# Swapping residues in a nanobody against a helix-turn-helix protein

The target was a helix-turn-helix domain-containing protein from Erysipelotrichaceae.

Target sequence, possibly one domain of the protein: MTVRRSKQERRAKMRQWLIDLRKDKGLTQEAMAEMLGVTQPSIGLWESGQRTPKPQVAKKVAEILGFDWTKFYEA

Starting nanobody, numbered sequentially along the chain: QVQLVESGGGSVQPGGSLRLSCVVSGYSISEFNFGWFRQVPGKGLEWVSGITKGGARTYYADSVKGRFTISQDNAKNTVYLQMNSLKPEDTAMYYCAAIDVSGGDPPYSVYWGKGTQVTVSS

Co-folded model of the target and the binder:
Amino acid sequence: MTVRRSKQERRAKMRQWLIDLRKDKGLTQEAMAEMLGVTQPSIGLWESGQRTPKPQVAKKVAEILGFDWTKFYEA
Amino acid sequence: QVQLVESGGGSVQPGGSLRLSCVVSGYSISEFNFGWFRQVPGKGLEWVSGITKGGARTYYADSVKGRFTISQDNAKNTVYLQMNSLKPEDTAMYYCAAIDVSGGDPPYSVYWGKGTQVTVSS
């Protein structure tokens, strides 16, 4: 029997701000990945909080999408 | 090595149109993904539109969908942004960016133009 977890009990902290920013720009994960030269699964893992991009990649993402790259590393 | 020069900016009234050009030298535009970005004083850069290399896919921020069209012309080595139905909130410095996705040295390079001003006011 699988117990459904509440949104407040997520194990990985979802990066809703990244999801919202991408959607506000009208980007699919695929289009964002292609523009940035990364894989589409990487975008999904960053957004779900399961992976954090290395600083060099985070800076490129932030440069293109217009946010402070250190936001990837905020609690 | 890669140089991007934007042009075509200017002042227009609301509802007007402008066509921005980004002329690329040093490399073929077929080797890059491109984006248009804009910056309003006191805010960070905002993404506007993108085109994948070879022109295979185009994409737009929601705020400009249906009004702006990105395109490219390989013969002129130029990326365009056709801007129709312009609004005062479109006023910004517009930048073209070339995104090197080939994994060259250095990988993940982004090259920027110097920008062209677009002003929409009565």

All binding outcomes here were computed from predicted structures, and nothing was measured.

Design 1. The swap Thr52→Tyr, in the binder's CDR2 loop, was predicted to be damaging. Threonine had rested against the target's Glu34, and with tyrosine the model could not place the nanobody reliably. The larger ring may have been hard to accommodate among the starting design's other side chains.

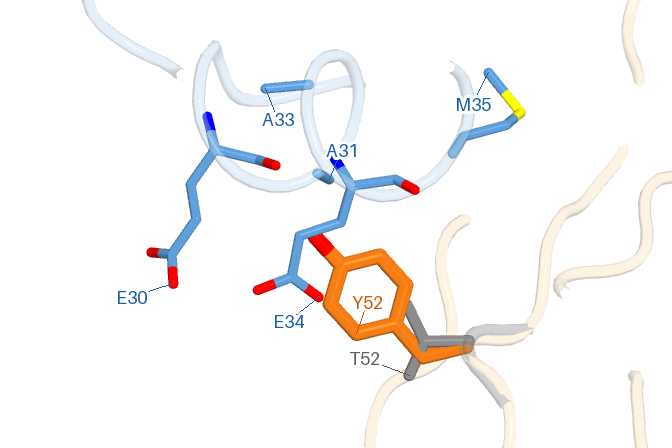
Thr52→Tyr laid onto the earlier pose, with the old side chain in gray, the new one in orange and target residues, including Glu30, Glu34 and Met35, in blue. The close-ups each come from a single predicted structure, whose polar contacts are dashed; the description keeps to bonds found in a majority of the models.

Design 2. With Asn33→Tyr in CDR1, predicted binding was weaker. Asparagine had hydrogen-bonded to the backbone of target Glu34 and lain against Met35, whereas the variant had no dependable pose. A short amide can reach a backbone at close range, a geometry that tyrosine probably could not reproduce.

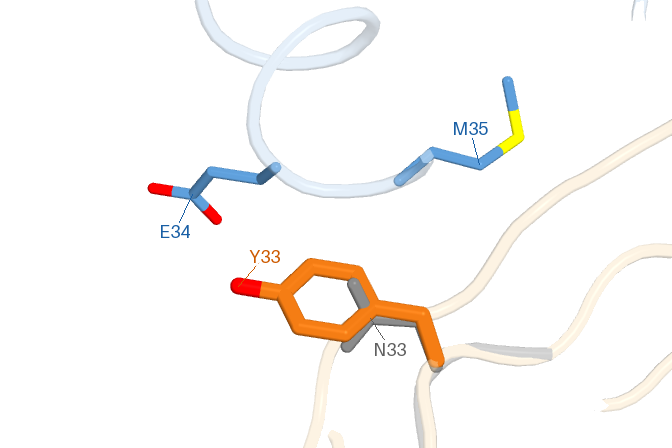
Asn33→Tyr laid onto the earlier pose, beside target Glu34 and Met35.

Design 3. Tyr59→Met in CDR2 sent computed binding sharply up, and this design became the baseline. Tyrosine had touched the target's Leu27, Ala31 and Met35; methionine lay along the helix at Ala31, Glu34 and Met35. The pose shifted, bringing the binder's framework residue Leu45 against target Lys25. Binder Trp47 traded its packing on Lys25 for a backbone-to-backbone hydrogen bond and also reached target Ala31, while binder Thr52 lost touch with Glu34. A slimmer, flexible hydrophobic side chain may have let the framework settle more favorably.

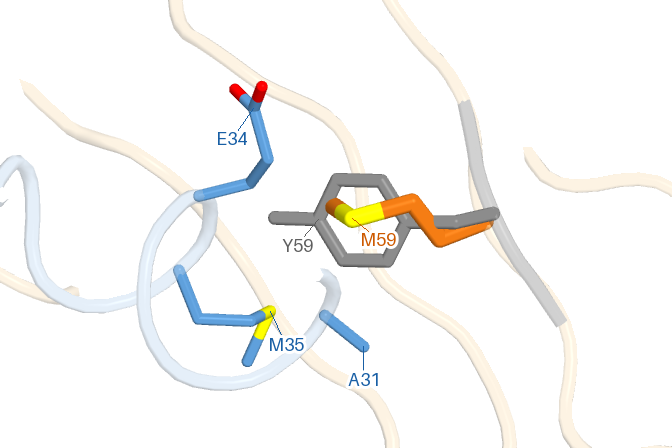
Tyr59→Met near target Ala31, Glu34 and Met35, with the old binder laid onto the new pose.

Design 4. Met59→Gln + Ser109→Leu, in CDR2 and CDR3, made the nanobody much less likely to bind, by the model. Methionine had covered target Ala31, Glu34 and Met35, and serine had just grazed target Lys60. No trustworthy pose emerged after the swaps. Glutamine's polar amide may suit that partly hydrophobic patch poorly, although the leucine could also have been responsible.

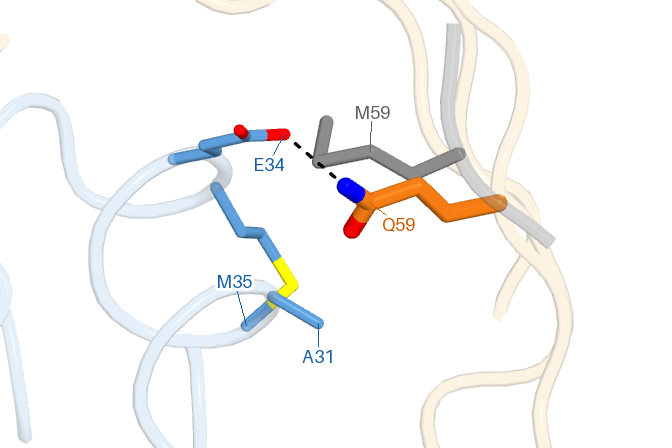
Met59→Gln with target Ala31, Glu34 and Met35.

Design 5. On its own, Ser109→Glu was inferior by the score. Serine's faint contact with target Lys60 disappeared, and glutamate found no lasting partner. An acid near a lysine might be expected to form a salt bridge, but opposite charges also need suitable geometry, which this position apparently did not offer.

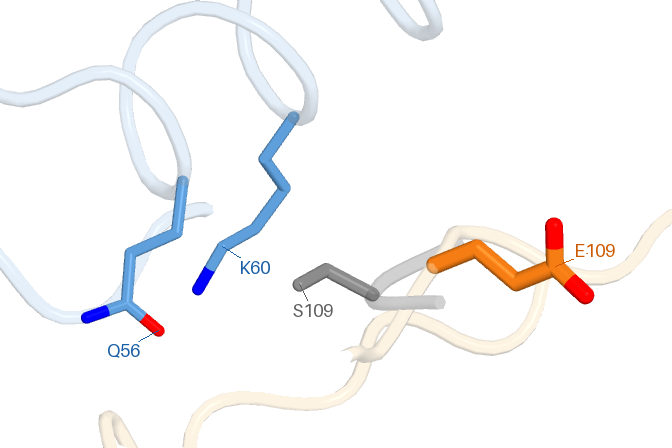
Ser109→Glu near target Gln56 and Lys60.

Design 6. Lys53→Arg + Tyr108→Glu, in CDR2 and CDR3, was predicted to be advantageous, and both swaps entered the baseline. Neither position held a consistent contact with the target before or after. Elsewhere, binder Thr52 regained target Glu34, and binder Met59 drew away from target Met35. These contacts did not explain the gain, and neither swap could be credited alone.

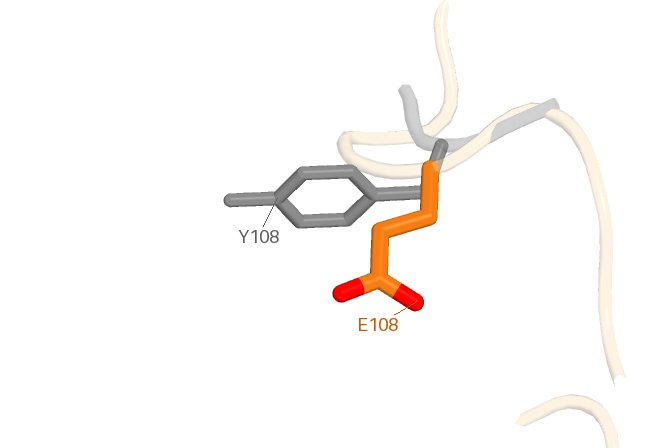
Tyr108→Glu, with no target residue close enough to be drawn.

Design 7. Thr52→Tyr + Glu108→Thr left computed binding about level, so the baseline stood. Tyrosine touched target Met35 as well as threonine's old partner, Glu34, while position 108 stayed clear of the target. Binder Arg53 gained a salt bridge to Glu34 and binder Met59 reached target Glu30, but binder Ile99 lost target Ile64. The ring now found a place that it had not in design 1, suggesting that its effect depended on the surrounding residues.

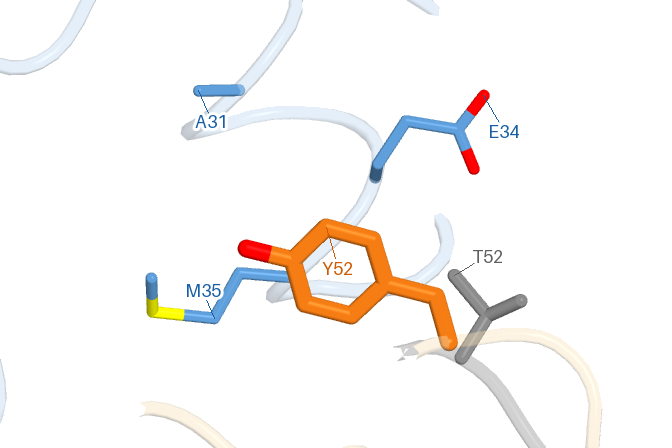
Thr52→Tyr with target Ala31, Glu34 and Met35.

Design 8. Computed binding went down with Thr52→Lys + Ile99→Val. Lysine only brushed target Glu34, where threonine had packed, and formed no salt bridge. In CDR3, isoleucine had spanned target Met35 and Ile64, but valine, one carbon smaller, kept only Met35. New packing of binder Arg57 and Met59 on target Glu34 and Glu30, respectively, apparently did not compensate. Either swap could have caused the decline.

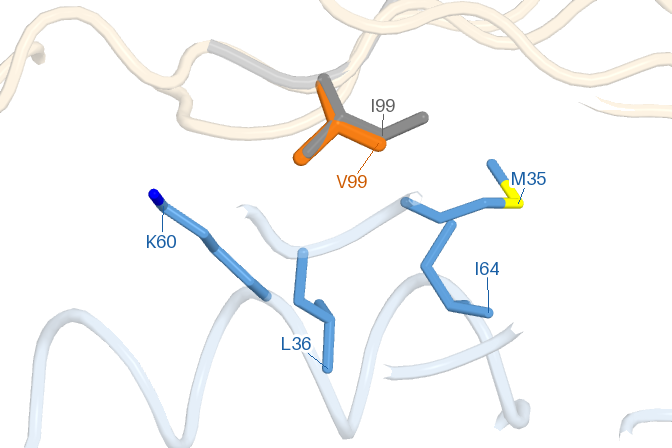
Ile99→Val among target Met35, Leu36, Lys60 and Ile64.

Design 9. The CDR3 pair Ile99→Leu + Ser109→Leu was predicted to be severely damaging. The nanobody adopted a different pose, with residue 99 leaving target Met35 and Ile64 for Lys23, Gly26, Leu27 and Thr28. Residue 109 lost its contact with target Lys60. Leu109 had now appeared in two large declines, which cast suspicion on bulk there, though neither design isolated it.

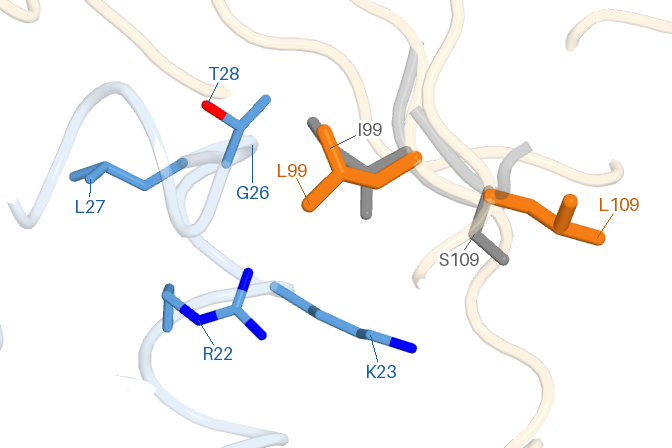
Ile99→Leu + Ser109→Leu, with the old binder laid onto the new pose and target Arg22, Lys23, Gly26, Leu27 and Thr28 drawn.

Design 10. Gly104→Pro + Ser109→Gly, also in CDR3, was predicted to be tolerated, with little net change, and was not kept. Proline lost the backbone hydrogen bond that Gly104 had made to target Gln56, and Gly109 merely skimmed target Lys60. Binder Met59 picked up target Met35 as binder Trp47 released it, and binder Thr52 left target Glu34. The bond from position 104 thus seemed dispensable.

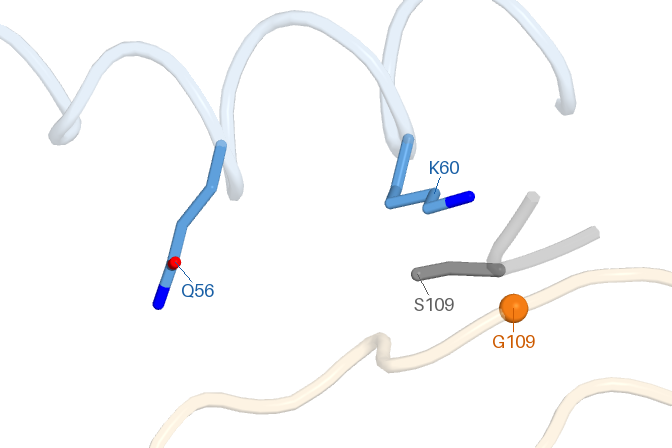
Ser109→Gly beside target Gln56 and Lys60.

Design 11. With Ser109→Gly alone, predicted binding was neither stronger nor weaker, and the baseline stayed. Removing the side chain loosened this position's contact with target Lys60. Meanwhile, binder Glu108 settled against target Gln56 and Lys60, and binder Val101 against target Leu36. Gains along the loop may have balanced the local loss.

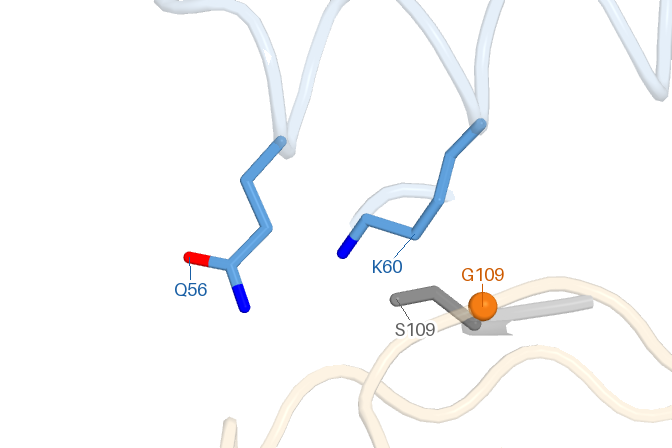
The single swap Ser109→Gly, with target Gln56 and Lys60.

Design 12. Gly50→Trp in CDR2 was far inferior by the score. Glycine had scarcely reached target Met35, whereas tryptophan pressed against it. Binder Trp112 also gained packing on target Glu63, while binder Thr52 lost target Glu34. The added contacts did not account for the result; perhaps the large indole crowded a spot where the two proteins needed to sit close.

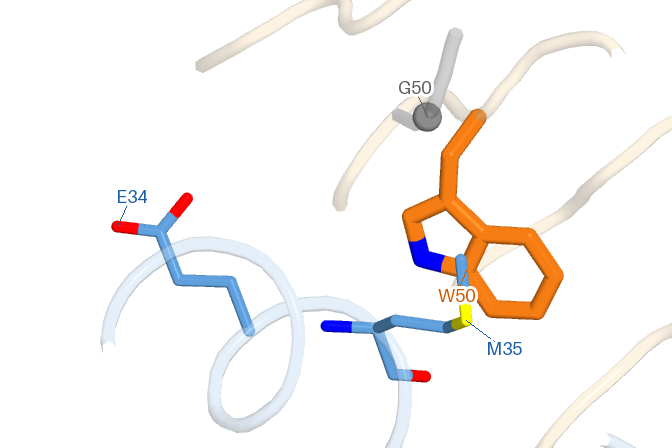
Gly50→Trp next to target Glu34 and Met35.

Design 13. After Arg57→Asn in CDR2, predicted binding was much weaker. Arginine had formed salt bridges with target Glu30 and Glu34, about one helical turn apart. The shorter, neutral asparagine made only glancing contact with Glu34, though binder Met59 regained target Met35. As a single swap, this was good evidence that a long, positive side chain mattered opposite the acidic pair.

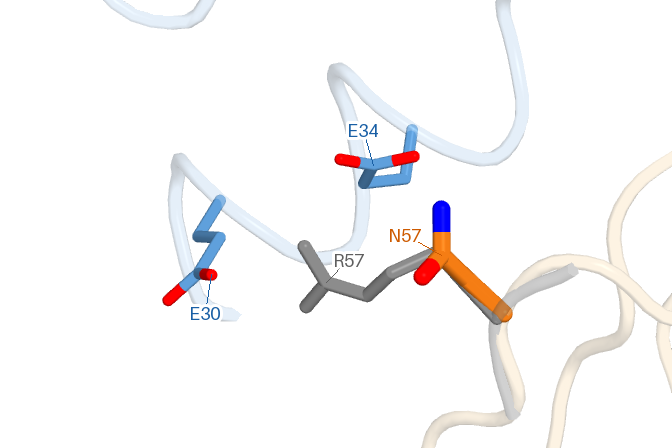
Arg57→Asn with target Glu30 and Glu34.

Design 14. Asn33→Tyr + Met59→Leu + Val101→Phe + Val110→Tyr drove computed binding far down. In the baseline, Asn33 had hydrogen-bonded to the target backbone at Glu34 and Met35, and Met59 had rested on target Ala31 and Glu34. Val101 had lightly touched target Met35, Leu36 and Gly37, while Val110 had nestled against target Lys60, Glu63 and Ile64. The variant could not be placed with confidence. Three new aromatic rings may have overfilled the interface, though only Asn33→Tyr had been tried alone, with a decline on the starting design.

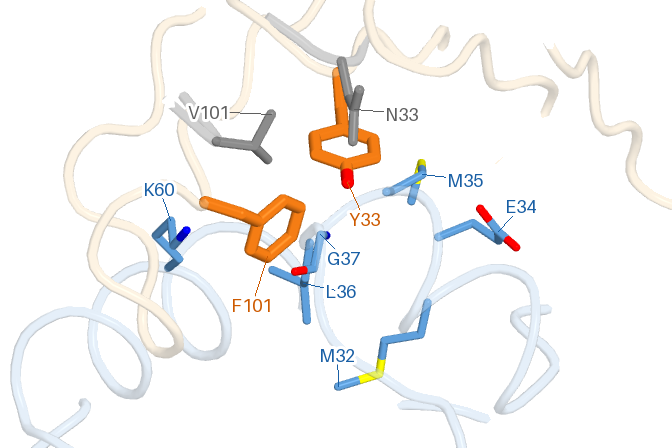
Asn33→Tyr + Val101→Phe laid onto the earlier pose, near target residues including Glu34, Met35, Leu36 and Gly37.

Design 15. Asp105→Leu in CDR3 left the nanobody about as likely to bind, by the model, and was not carried forward. Aspartate had been at the edge of contact with target Gln56, and leucine had no regular partner, although binder Trp112 gained packing on target Glu63. A hydrophobic side chain presumably offered little without a surface to cover.

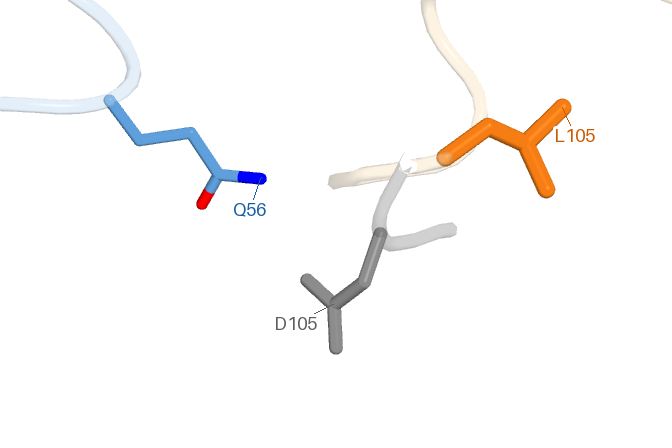
Asp105→Leu near target Gln56.

Design 16. Ile29→Val + Thr52→Tyr + Ala56→Arg + Ser109→Gly, spread over all three CDRs, was superior by the score and became the baseline. Tyr52 added target Met35 to threonine's contact with Glu34, and Gly109 eased away from target Lys60. Binder Arg53 formed a salt bridge to Glu34, binder Met59 and Val101 reached target Glu30 and Leu36, respectively, and binder Ile99 lost target Ile64. Positions 29 and 56 had no persistent target contact before or after. Similar rearrangements had brought no gain in designs 7 and 11, so the cause remained unclear. The combination may have mattered, or Arg56 may have added longer-range attraction to the acidic helix.

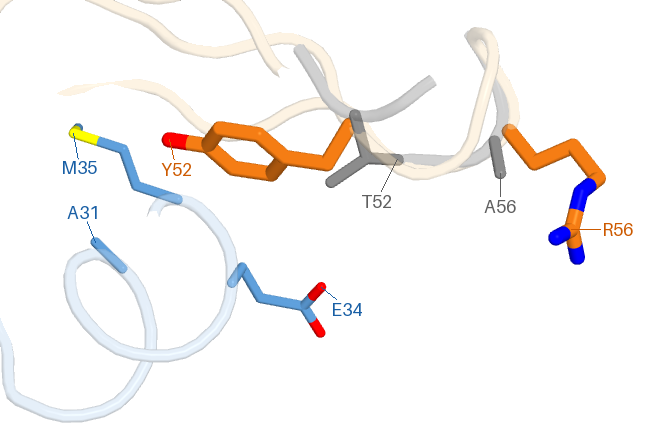
Thr52→Tyr + Ala56→Arg with target Ala31, Glu34 and Met35.

Design 17. Computed binding hardly moved with Phe32→Leu + Glu108→Thr, and the baseline was retained. Position 32, in CDR1, did not engage the target with either side chain. Glu108 had by now been lying against target Gln56 and Lys60, with a hydrogen bond to the first and a salt bridge to the second. Threonine only grazed Lys60, so those polar bonds seemed to contribute little, as often happens where water competes for them.

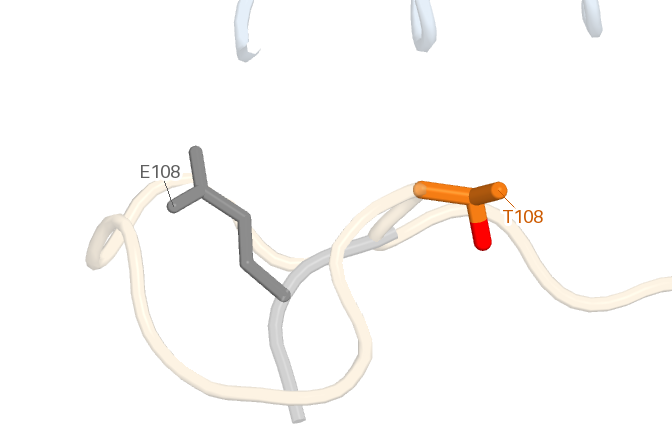
Glu108→Thr, with the old binder laid onto the new pose and no target residue near enough to be drawn.

Design 18. Glu31→Gly + Glu108→Thr was predicted to be tolerated, roughly matching the baseline without replacing it. Binder position 31, in CDR1, had no stable target partner either way. Threonine kept glutamate's packing on target Gln56 but lost the hydrogen bond and the contacts with Lys60, and binder Val101 slipped off target Leu36. Again, the salt bridge appeared optional.

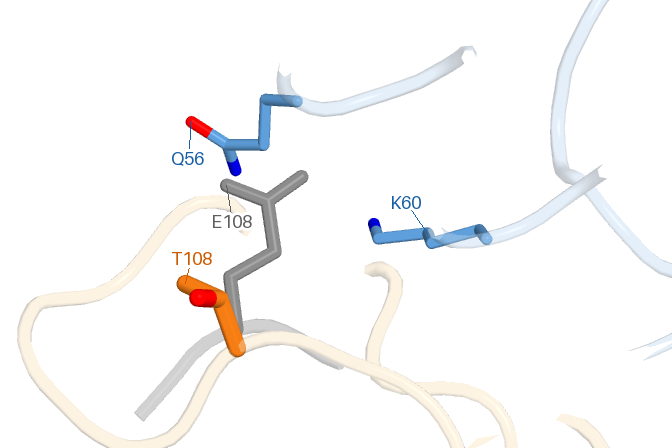
Glu108→Thr beside target Gln56 and Lys60.

The best overall was design 16, whose predicted binding was far stronger than the starting nanobody's and whose interface was modelled with confidence. It carried Ile29→Val + Thr52→Tyr + Lys53→Arg + Ala56→Arg + Tyr59→Met + Tyr108→Glu + Ser109→Gly.

Final sequence: QVQLVESGGGSVQPGGSLRLSCVVSGYSVSEFNFGWFRQVPGKGLEWVSGIYRGGRRTMYADSVKGRFTISQDNAKNTVYLQMNSLKPEDTAMYYCAAIDVSGGDPPEGVYWGKGTQVTVSS

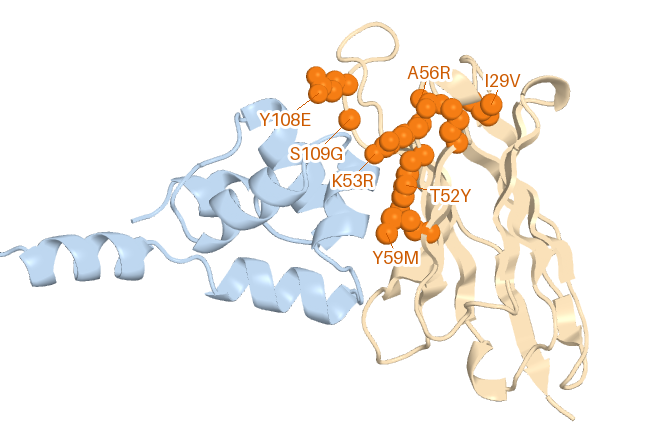
The whole final complex, with the target in pale blue, the binder in pale orange and the side chains that differ from the start as orange spheres.

Against this target, the predictions favored a binder that met the helix from Glu30 to Met35 with positive charge and well-fitted packing. On the binder, that meant arginine at 57 to bridge target Glu30 and Glu34, flexible methionine at 59, compact asparagine at 33 to bond with the target backbone, and glycine at 50. Arg53 and Tyr52 joined this patch, although the tyrosine was accommodated only in designs that already held Met59 and Arg53.

Mostly hydrophobic binder residues carried the rest of the modelled interface. Phe37, Ile99, Val101 and Val110 covered the surface around target Met35, Leu36 and Ile64. In the framework, Leu45 and Trp47 held the region of target Lys25, and Trp112 hydrogen-bonded to target Glu63. Binder positions 31, 32, 104, 105 and 108 accepted the substitutions tried, while 109 did best as serine or glycine.

The predictions argued against replacing the binder's Arg57 with a short neutral residue, putting large rings at 33 or 50, or placing glutamate at 109. Lysine at 52, glutamine or leucine at 59, valine or leucine at 99, aromatics at 101 and 110, and leucine at 109 also called for caution, though they fared poorly only in combinations and were never tried alone.